# Designing a minibinder for a Bacteroides DUF2693 domain-containing protein

Target sequence: MTKEKRLIATNKTEEERDRLTEVWKKRIVSEKGYSETIAERIAEKVKSLADYMQYGHAIIAYYRQNGSFQLVTGTLISYSKDFHHSYDMKQVHSTFIFWCMEEKGWRTFQIENFLDWKPIV

Starting binder sequence: MSRKEKEKIVEELQDETGKLAAEIIKLAKLMARGGSGTLRKIFKKLKKEFEKKYDKLEEILKEISEEEQ

This is the structural model for those sequences.
């Protein structure tokens, strides 16, 4: 196998290792100072929230940019109806949008300000 | 405090927030039927307790992160 073929295969493998949540992990490390291990755990929680809210409701804990703590009920069920395209979490780079049941409107949080979530069953 | 002790505290805080979330969900359902000023005050109190637990969790996660770096 030539050097060029090995380099191409290596690049392909590195692209496959790039995960949907890598952007979120890097942002959490940069903005909160967590280790990559802790940031990866948090990014996986955000992914699970986005997956669940496409067909369910969740309690979400996060900080607003002004530092105020928020604990709200959110969903993405009506996303396609309201935005006229399907939800694609790969397009979420820093700003996570959701429908807030309490405020009856679309609200956002920055990925690094996410704390935790629980499903409403 | 050792890494194992910090991880145990993280687990305990996550369990406590899970129990708080269950109570908050019950209150949210009651408020949807016809909330009162009393229910809103209880909800705010539980939200404050939830915040305190997450503040502590963040402190411990930051300590763990510093030890890994």
């Amino acid at each position: 196998m030539t050097k060029e073929k090995r380099l191409i295969a290596t690049n392909k493998t590195e692209e496959e290792r790039d995960r949907l949540t890598e952007v979120w992990k890097k942002r959490i490390v940069s903005e909160k100072g967590y280790s990559e291990t802790i940031a990866e755990r948090i990014a996986e929680k955000v992914k699970s929230l986005a997956d669940y809210m496409q067909y369910g409701h969740a309690i979400i804990a996060y900080y607003r940019q002004n530092g105020s703590f928020q604990l709200v009920t959110g969903t993405l069920i009506s996303y396609s109806k309201d935005f006229h395209h399907s939800y694609d979490m790969k397009q979420v780079h820093s700003t996570f949008i959701f429908w807030c049941m309490e405020e009856k409107g679309w609200r956002t949080f920055q990925i690094e300000n996410f704390l935790d979530w629980k499903p409403i069953v | 405090m050792s890494r194992k002790e910090k991880e145990k505290i993280v687990e305990e805080l996550q369990d406590e927030t899970g129990k708080l979330a269950a109570e908050i969900i019950k209150l949210a359902k009651l408020m949807a039927r016809g909330g009162s000023g009393t229910l809103r005050k209880i909800f705010k109190k539980l939200k404050k307790e939830f915040e305190k637990k997450y503040d502590k969790l963040e402190e411990i996660l930051k300590e763990i992160s510093e030890e890994e770096q």

All structures and outcomes here are computed predictions, untested by experiment.

## D55N and L61V

In the starting binder, our first parent, Asp55 hydrogen-bonds to target Tyr63, and Leu61 rests against target Tyr34 and Ile38. True or false: D55N with L61V weakens predicted binding?

True, by a wide margin. The variant cannot be placed reliably on the target. Losing aspartate's charge or shortening the hydrophobic side chain could each be responsible.

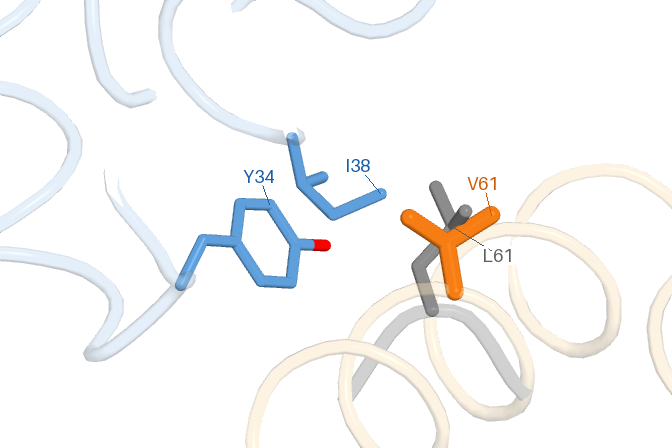
L61V beside target Tyr34 and Ile38, overlaid on the parent's pose, with the old side chain gray, the new one orange and target residues blue. In every panel, a dashed line is a polar contact in that particular model; only those that persist from model to model count as bonds in the text.

## E51K

Glu51, in the binder's second helix, lies against target Phe69. Is predicted binding worse or better with E51K?

Much better, and this variant becomes the parent. Lys51 still meets Phe69, while binder Tyr54 gains target Ala61 and binder Ile24 loses target Ile59. These small shifts do not readily explain the gain.

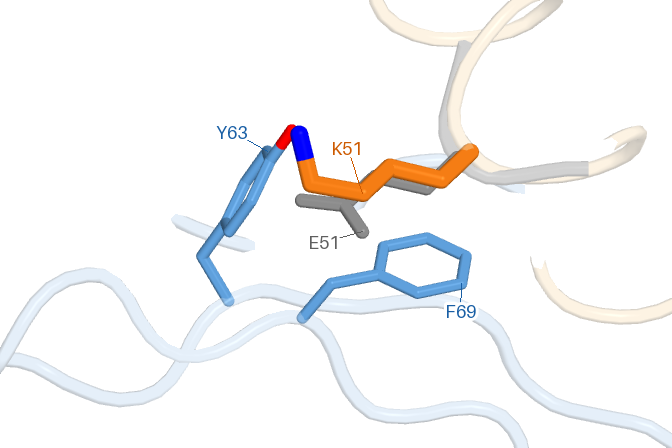
E51K with target Tyr63 and Phe69.

## E58R

Binder Glu58 forms a salt bridge with target Lys32 and touches target Leu115. Does E58R raise, lower or preserve predicted binding?

It lowers it. Arg58 reaches target Tyr63 and Leu115, but puts a positive charge near Lys32. Trading attraction for repulsion probably outweighs the packing.

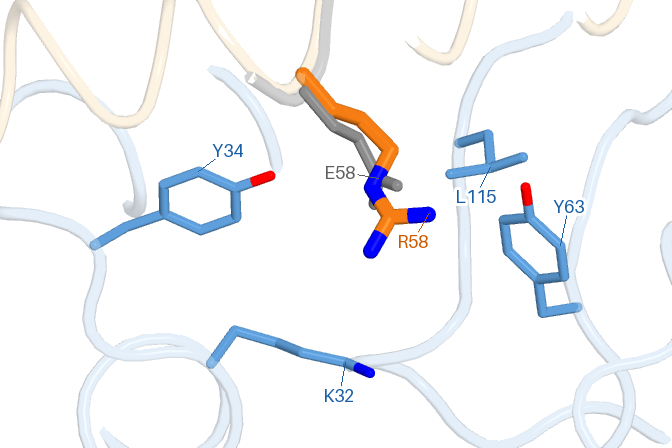
E58R with target Lys32, Tyr34, Tyr63 and Leu115.

## E58R and S65A

The parent keeps Glu58 paired with target Lys32. Its Ser65 touches target Tyr34 and Ser35 and hydrogen-bonds to the Ser35 backbone. True or false: E58R with S65A weakens the modelled binding?

True, severely, and no dependable binding pose emerges. The drop exceeds that of E58R alone, suggesting that the serine hydroxyl matters too.

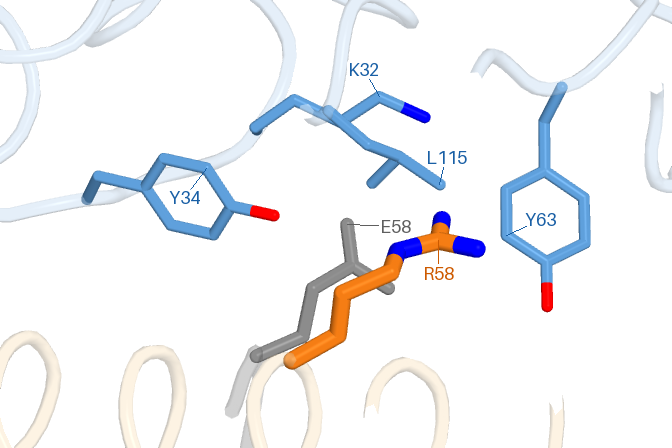
E58R with target Lys32, Tyr34, Tyr63 and Leu115.

## V10K, K62R and Q69E

These binder positions are peripheral: Val10 grazes target Arg41, Lys62 grazes target Lys32 and Tyr34, and Gln69 brushes the target loop from Gly33 to Ser35. Is predicted binding worse or better with V10K, K62R and Q69E?

Much worse. Arg62 settles against Tyr34, but Lys10 and Glu69 find no lasting partner, and binder Glu7 loses its salt bridge to Arg41. A new positive charge near Arg41 may contribute, though no substitution is tested alone.

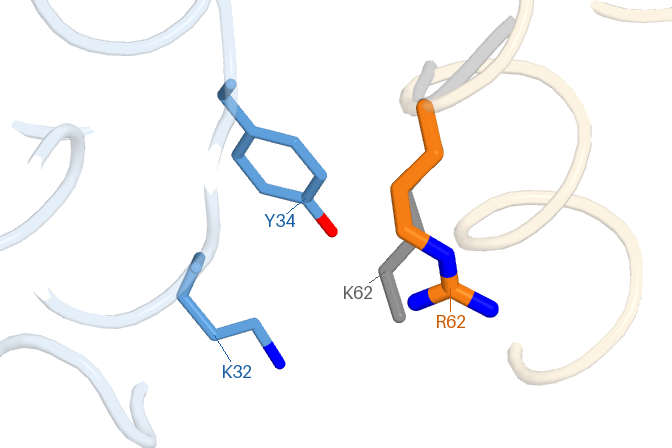
K62R with target Lys32 and Tyr34.

## S65N

Binder Ser65 sits against target Tyr34 and Ser35, hydrogen-bonded to the latter's backbone. Does S65N raise, lower or preserve expected binding?

It lowers it sharply, leaving the binder's placement uncertain. Asparagine can form hydrogen bonds, but its larger amide probably cannot reproduce serine's close fit to this loop.

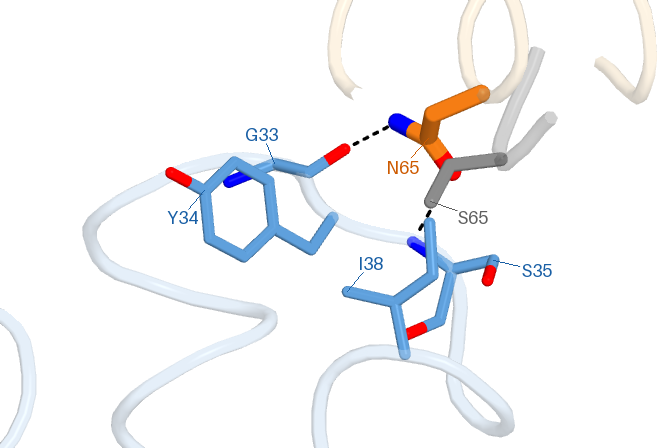
S65N with target Gly33, Tyr34, Ser35 and Ile38.

## E58K

Binder Glu58 pairs with target Lys32 and contacts target Leu115. True or false: E58K makes the design a weaker binder in the prediction?

True, far weaker. Lys58 only skims target Tyr34 and Tyr63, and binder Lys47 and Leu61 lose target Phe69 and Tyr34, respectively. Like arginine, lysine forfeits the salt bridge. It also gives up Leu115, which may explain the steeper fall.

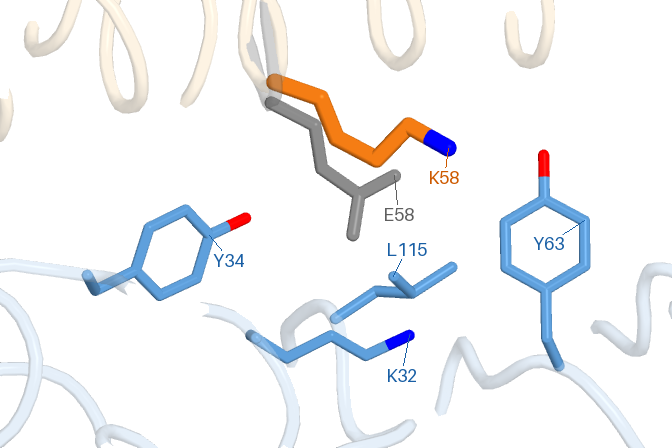
E58K with target Lys32, Tyr34, Tyr63 and Leu115.

## S65A

The hydroxyl of binder Ser65 lies by the backbone of target Ser35, its hydrogen-bond partner. Is modelled binding worse or better with S65A alone?

Much worse, with no trustworthy pose. Alanine is small enough but lacks the hydroxyl. Taken with S65N, this suggests the site needs both small size and a well-placed hydrogen bond.

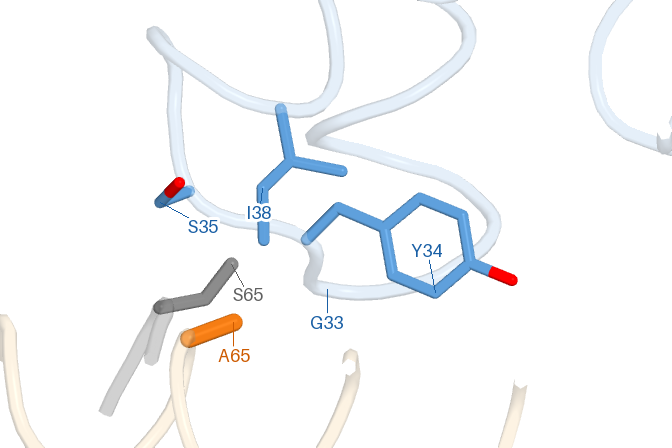
S65A with target Gly33, Tyr34, Ser35 and Ile38.

## E7M, E58Q and Q69Y

Binder Glu7 and Glu58 form salt bridges with target Arg41 and Lys32, respectively, while binder Gln69 skims the loop around target Tyr34. Do E7M, E58Q and Q69Y together raise, lower or preserve predicted binding?

They lower it greatly, and the complex is no longer reliably modelled. Neutralizing the glutamates is a plausible cause, although the bulky terminal tyrosine cannot be excluded.

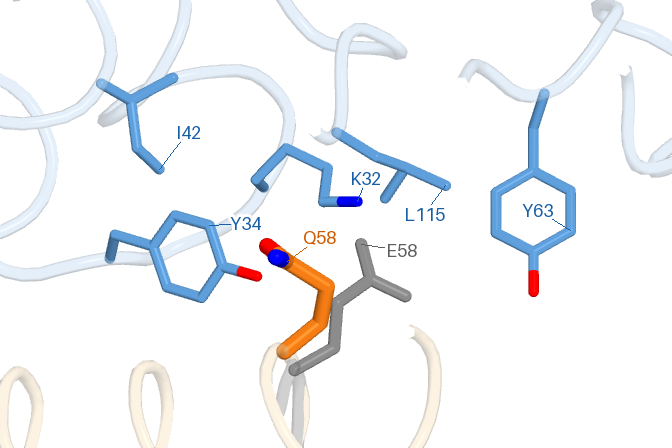
E58Q overlaid on the parent's pose, with target Lys32, Tyr34, Ile42, Tyr63 and Leu115.

## G18D, E58L and S65A

Gly18, in the binder's first helix, makes glancing contact with target Lys118. Binder Glu58 and Ser65 engage target Lys32 and Ser35. True or false: combining G18D, E58L and S65A weakens predicted binding?

True, markedly, and no convincing pose remains. S65A alone is similarly damaging, so this variant reveals little about the other substitutions.

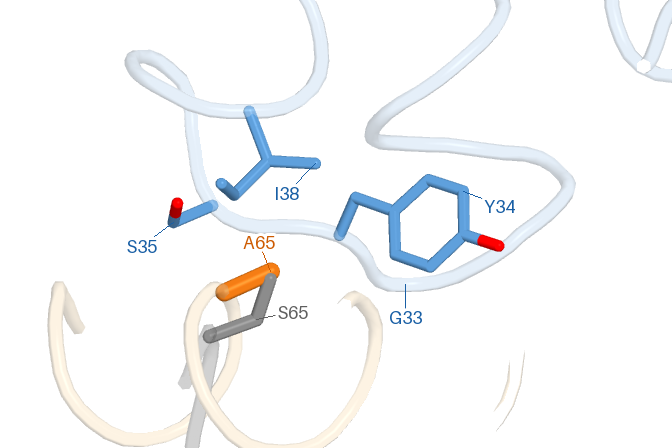
S65A overlaid on the parent's pose, with target Gly33, Tyr34, Ser35 and Ile38.

## G18D and A21I

Binder Gly18 hardly reaches target Lys118, while Ala21, a helical turn away, rests against it. Is predicted binding worse or better with G18D and A21I?

Much better, and both substitutions pass into the new parent. Asp18 forms a salt bridge with Lys118, despite lying near the negative target Asp116. Ile21 keeps Lys118 and adds target Ile59. Elsewhere, binder Lys51 hydrogen-bonds to target Tyr63 and binder Lys29 to the target Val121 backbone, while the Glu7 salt bridge disappears. Charge pairing and fuller hydrophobic packing may both help, but their shares are unknown.

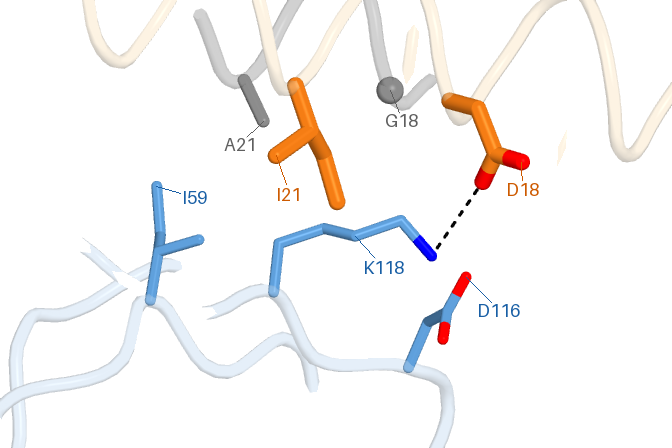
G18D and A21I with target Ile59, Asp116 and Lys118.

## I24H and K47F

Binder Ile24 contacts target Leu71, and binder Lys47 lies across target Phe69 and Leu71. Do I24H and K47F raise, lower or preserve computed binding?

They lower it substantially. Both new residues keep those partners, but binder Ile25 loses target Ile120 and binder Lys29 loses its hydrogen bond. Although other packing appears, the rings may displace the first helix, or polar histidine may suit this hydrophobic patch poorly.

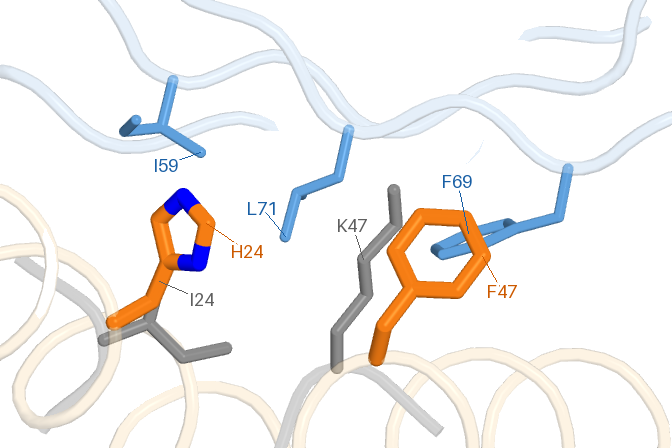
I24H and K47F with target Ile59, Phe69 and Leu71.

## I25R

Binder Ile25 nestles against target Ile59 and Ile120. True or false: I25R weakens expected binding?

True, considerably. Arg25 keeps Ile59 and hydrogen-bonds to the backbone of target Pro119, but loses Ile120. That bond probably cannot repay the cost of placing a charge among hydrophobic side chains.

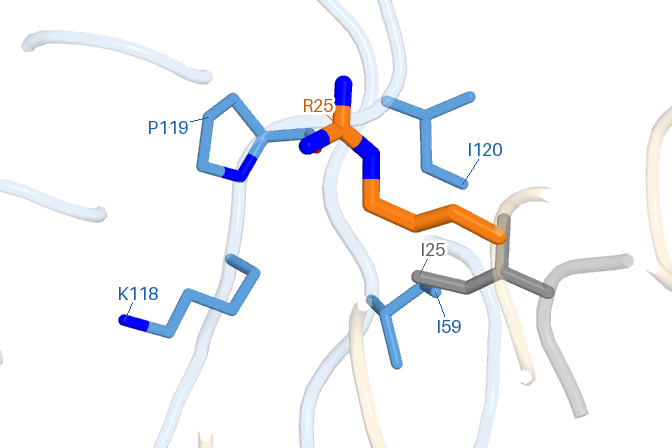
I25R with target Ile59, Lys118, Pro119 and Ile120.

## K47V and L61F

Binder Lys47 touches target Phe69 and Leu71, and binder Leu61 touches target Tyr34 and Ile38. Is predicted binding worse or better with K47V and L61F?

Worse. Val47 and Phe61 retain these partners, and binder Tyr54 even gains a hydrogen bond to target Asp116. The contacts leave the decline unexplained.

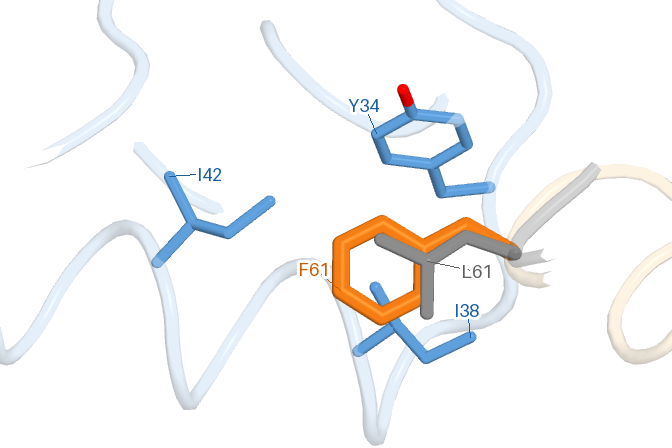
L61F with target Tyr34, Ile38 and Ile42.

## I21L, K47V and L61H

Binder Ile21 meets target Ile59 and Lys118, Lys47 meets target Phe69 and Leu71, and Leu61 meets target Tyr34 and Ile38. Do I21L, K47V and L61H raise, lower or preserve predicted binding?

They raise it, and all three are carried forward. Leu21 and His61 keep their predecessors' partners, while Val47 only brushes Phe69. Binder Ala22 and Ile25 now reach Lys118, binder Gln14 hydrogen-bonds to target Lys45, and binder Asp18 no longer crowds target Asp116. The first helix seems better seated, but no single substitution can be credited.

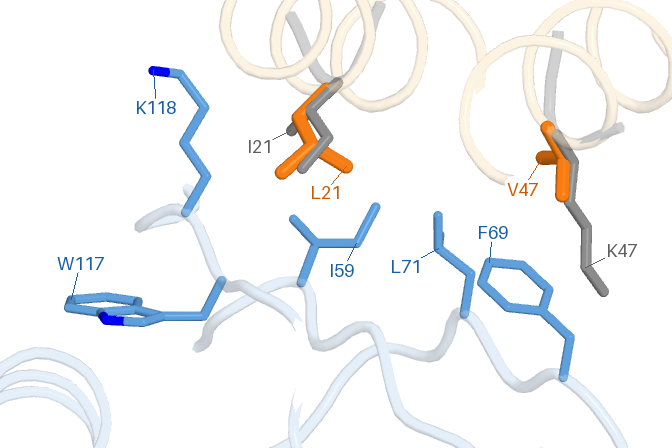
I21L and K47V with target Ile59, Phe69, Leu71, Trp117 and Lys118.

## L21A and K51R

Binder Leu21 contacts target Ile59 and Lys118. Binder Lys51 lies against target Tyr63 and Phe69, hydrogen-bonding to the tyrosine. True or false: L21A with K51R weakens modelled binding?

True, greatly. Ala21 cannot reach Ile59, Arg51 keeps only Phe69, and binder Ala22 and Ile25 lose Lys118. Either the reduced packing or the missing hydrogen bond could account for this.

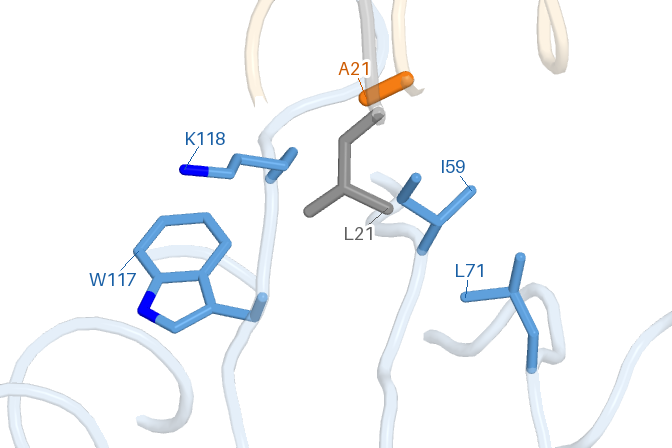
L21A with target Ile59, Leu71, Trp117 and Lys118.

## L21F and A22Q

Binder Leu21 and Ala22 both adjoin target Lys118, and Leu21 also touches target Ile59. Is predicted binding worse or better with L21F and A22Q?

Much worse, and the binder has no credible placement. Both side chains grow, so crowding is a reasonable guess.

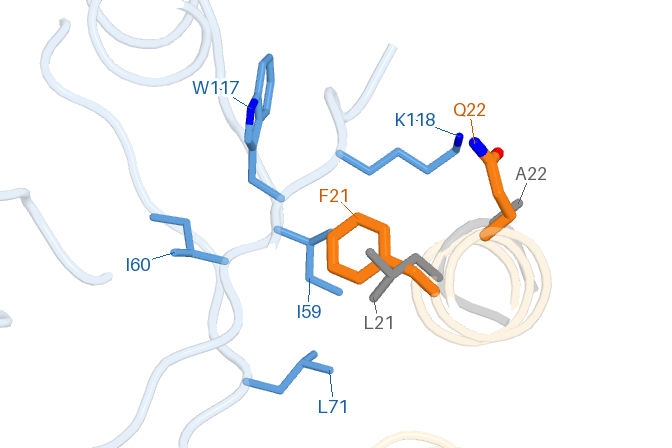
L21F and A22Q overlaid on the parent's pose, with target Ile59, Ile60, Leu71, Trp117 and Lys118.

## A22G, I25M and K51P

Binder Ala22 touches target Lys118, Ile25 touches target Ile59, Lys118 and Ile120, and Lys51 engages target Tyr63 and Phe69. Do A22G, I25M and K51P raise, lower or preserve expected binding?

They lower it steeply. Gly22 scarcely reaches Lys118, Met25 loses it, and Pro51 loses Tyr63. Binder Gln14 and Tyr54 also give up hydrogen bonds to target Lys45 and Asp116. Glycine and proline tend to destabilize helices, which may compound these losses.

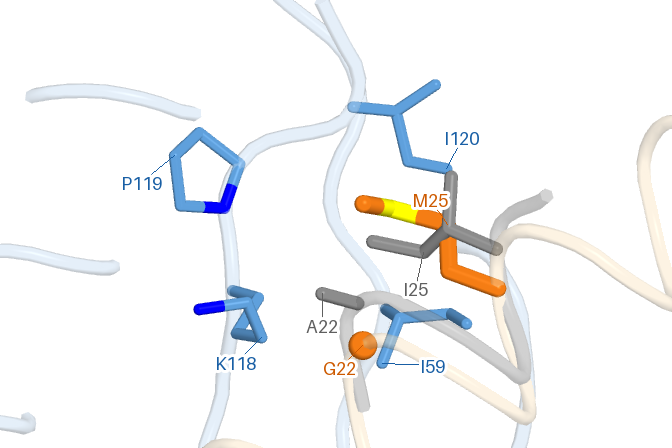
A22G and I25M with target Ile59, Lys118, Pro119 and Ile120.

## What this target wants from a binder

The best design comes from the I21L, K47V and L61H variant. Relative to the start it carries G18D, A21L, K47V, E51K and L61H, and it is predicted to bind far better, with a confidently modelled interface.

Final binder sequence: MSRKEKEKIVEELQDETDKLLAEIIKLAKLMARGGSGTLRKIFKKLVKEFKKKYDKLEEIHKEISEEEQ

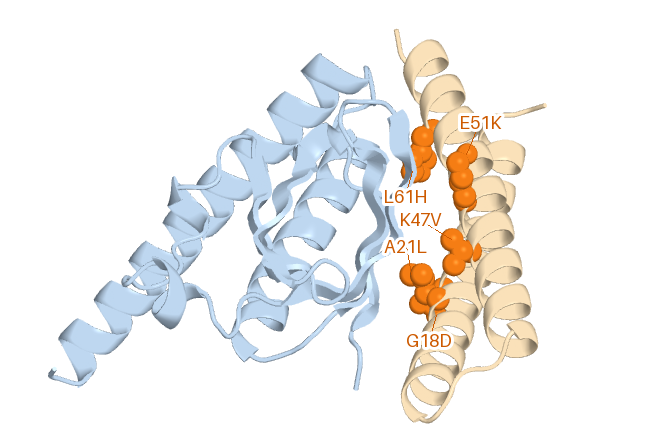
The final complex, with the target pale blue, the binder pale orange and side chains that differ from the start shown as orange spheres.

On the binder's first helix, the predictions favor medium-sized aliphatic residues at 21, 24 and 25, covering target Ile59, Leu71 and Ile120. They also favor an aspartate at 18 and a small alanine at 22 beside target Lys118, though the evidence for 18, 21, 22 and 24 comes from combined substitutions.

On the second helix, single substitutions support lysine at 51, near target Tyr63 and Phe69, glutamate at 58, opposite target Lys32, and serine at 65, against the target Ser35 backbone. Binder Phe50 and Tyr54, never varied, supply aromatic packing, and binder Asp55 hydrogen-bonds to Tyr63. Leucine or histidine at 61 covers target Tyr34 and Ile38.

The predictions argue against positive charge at binder positions 25 and 58 and against replacing Ser65 with alanine or asparagine. More tentatively, they disfavor extra bulk at 21 and 22, and glycine or proline substitutions within the helices.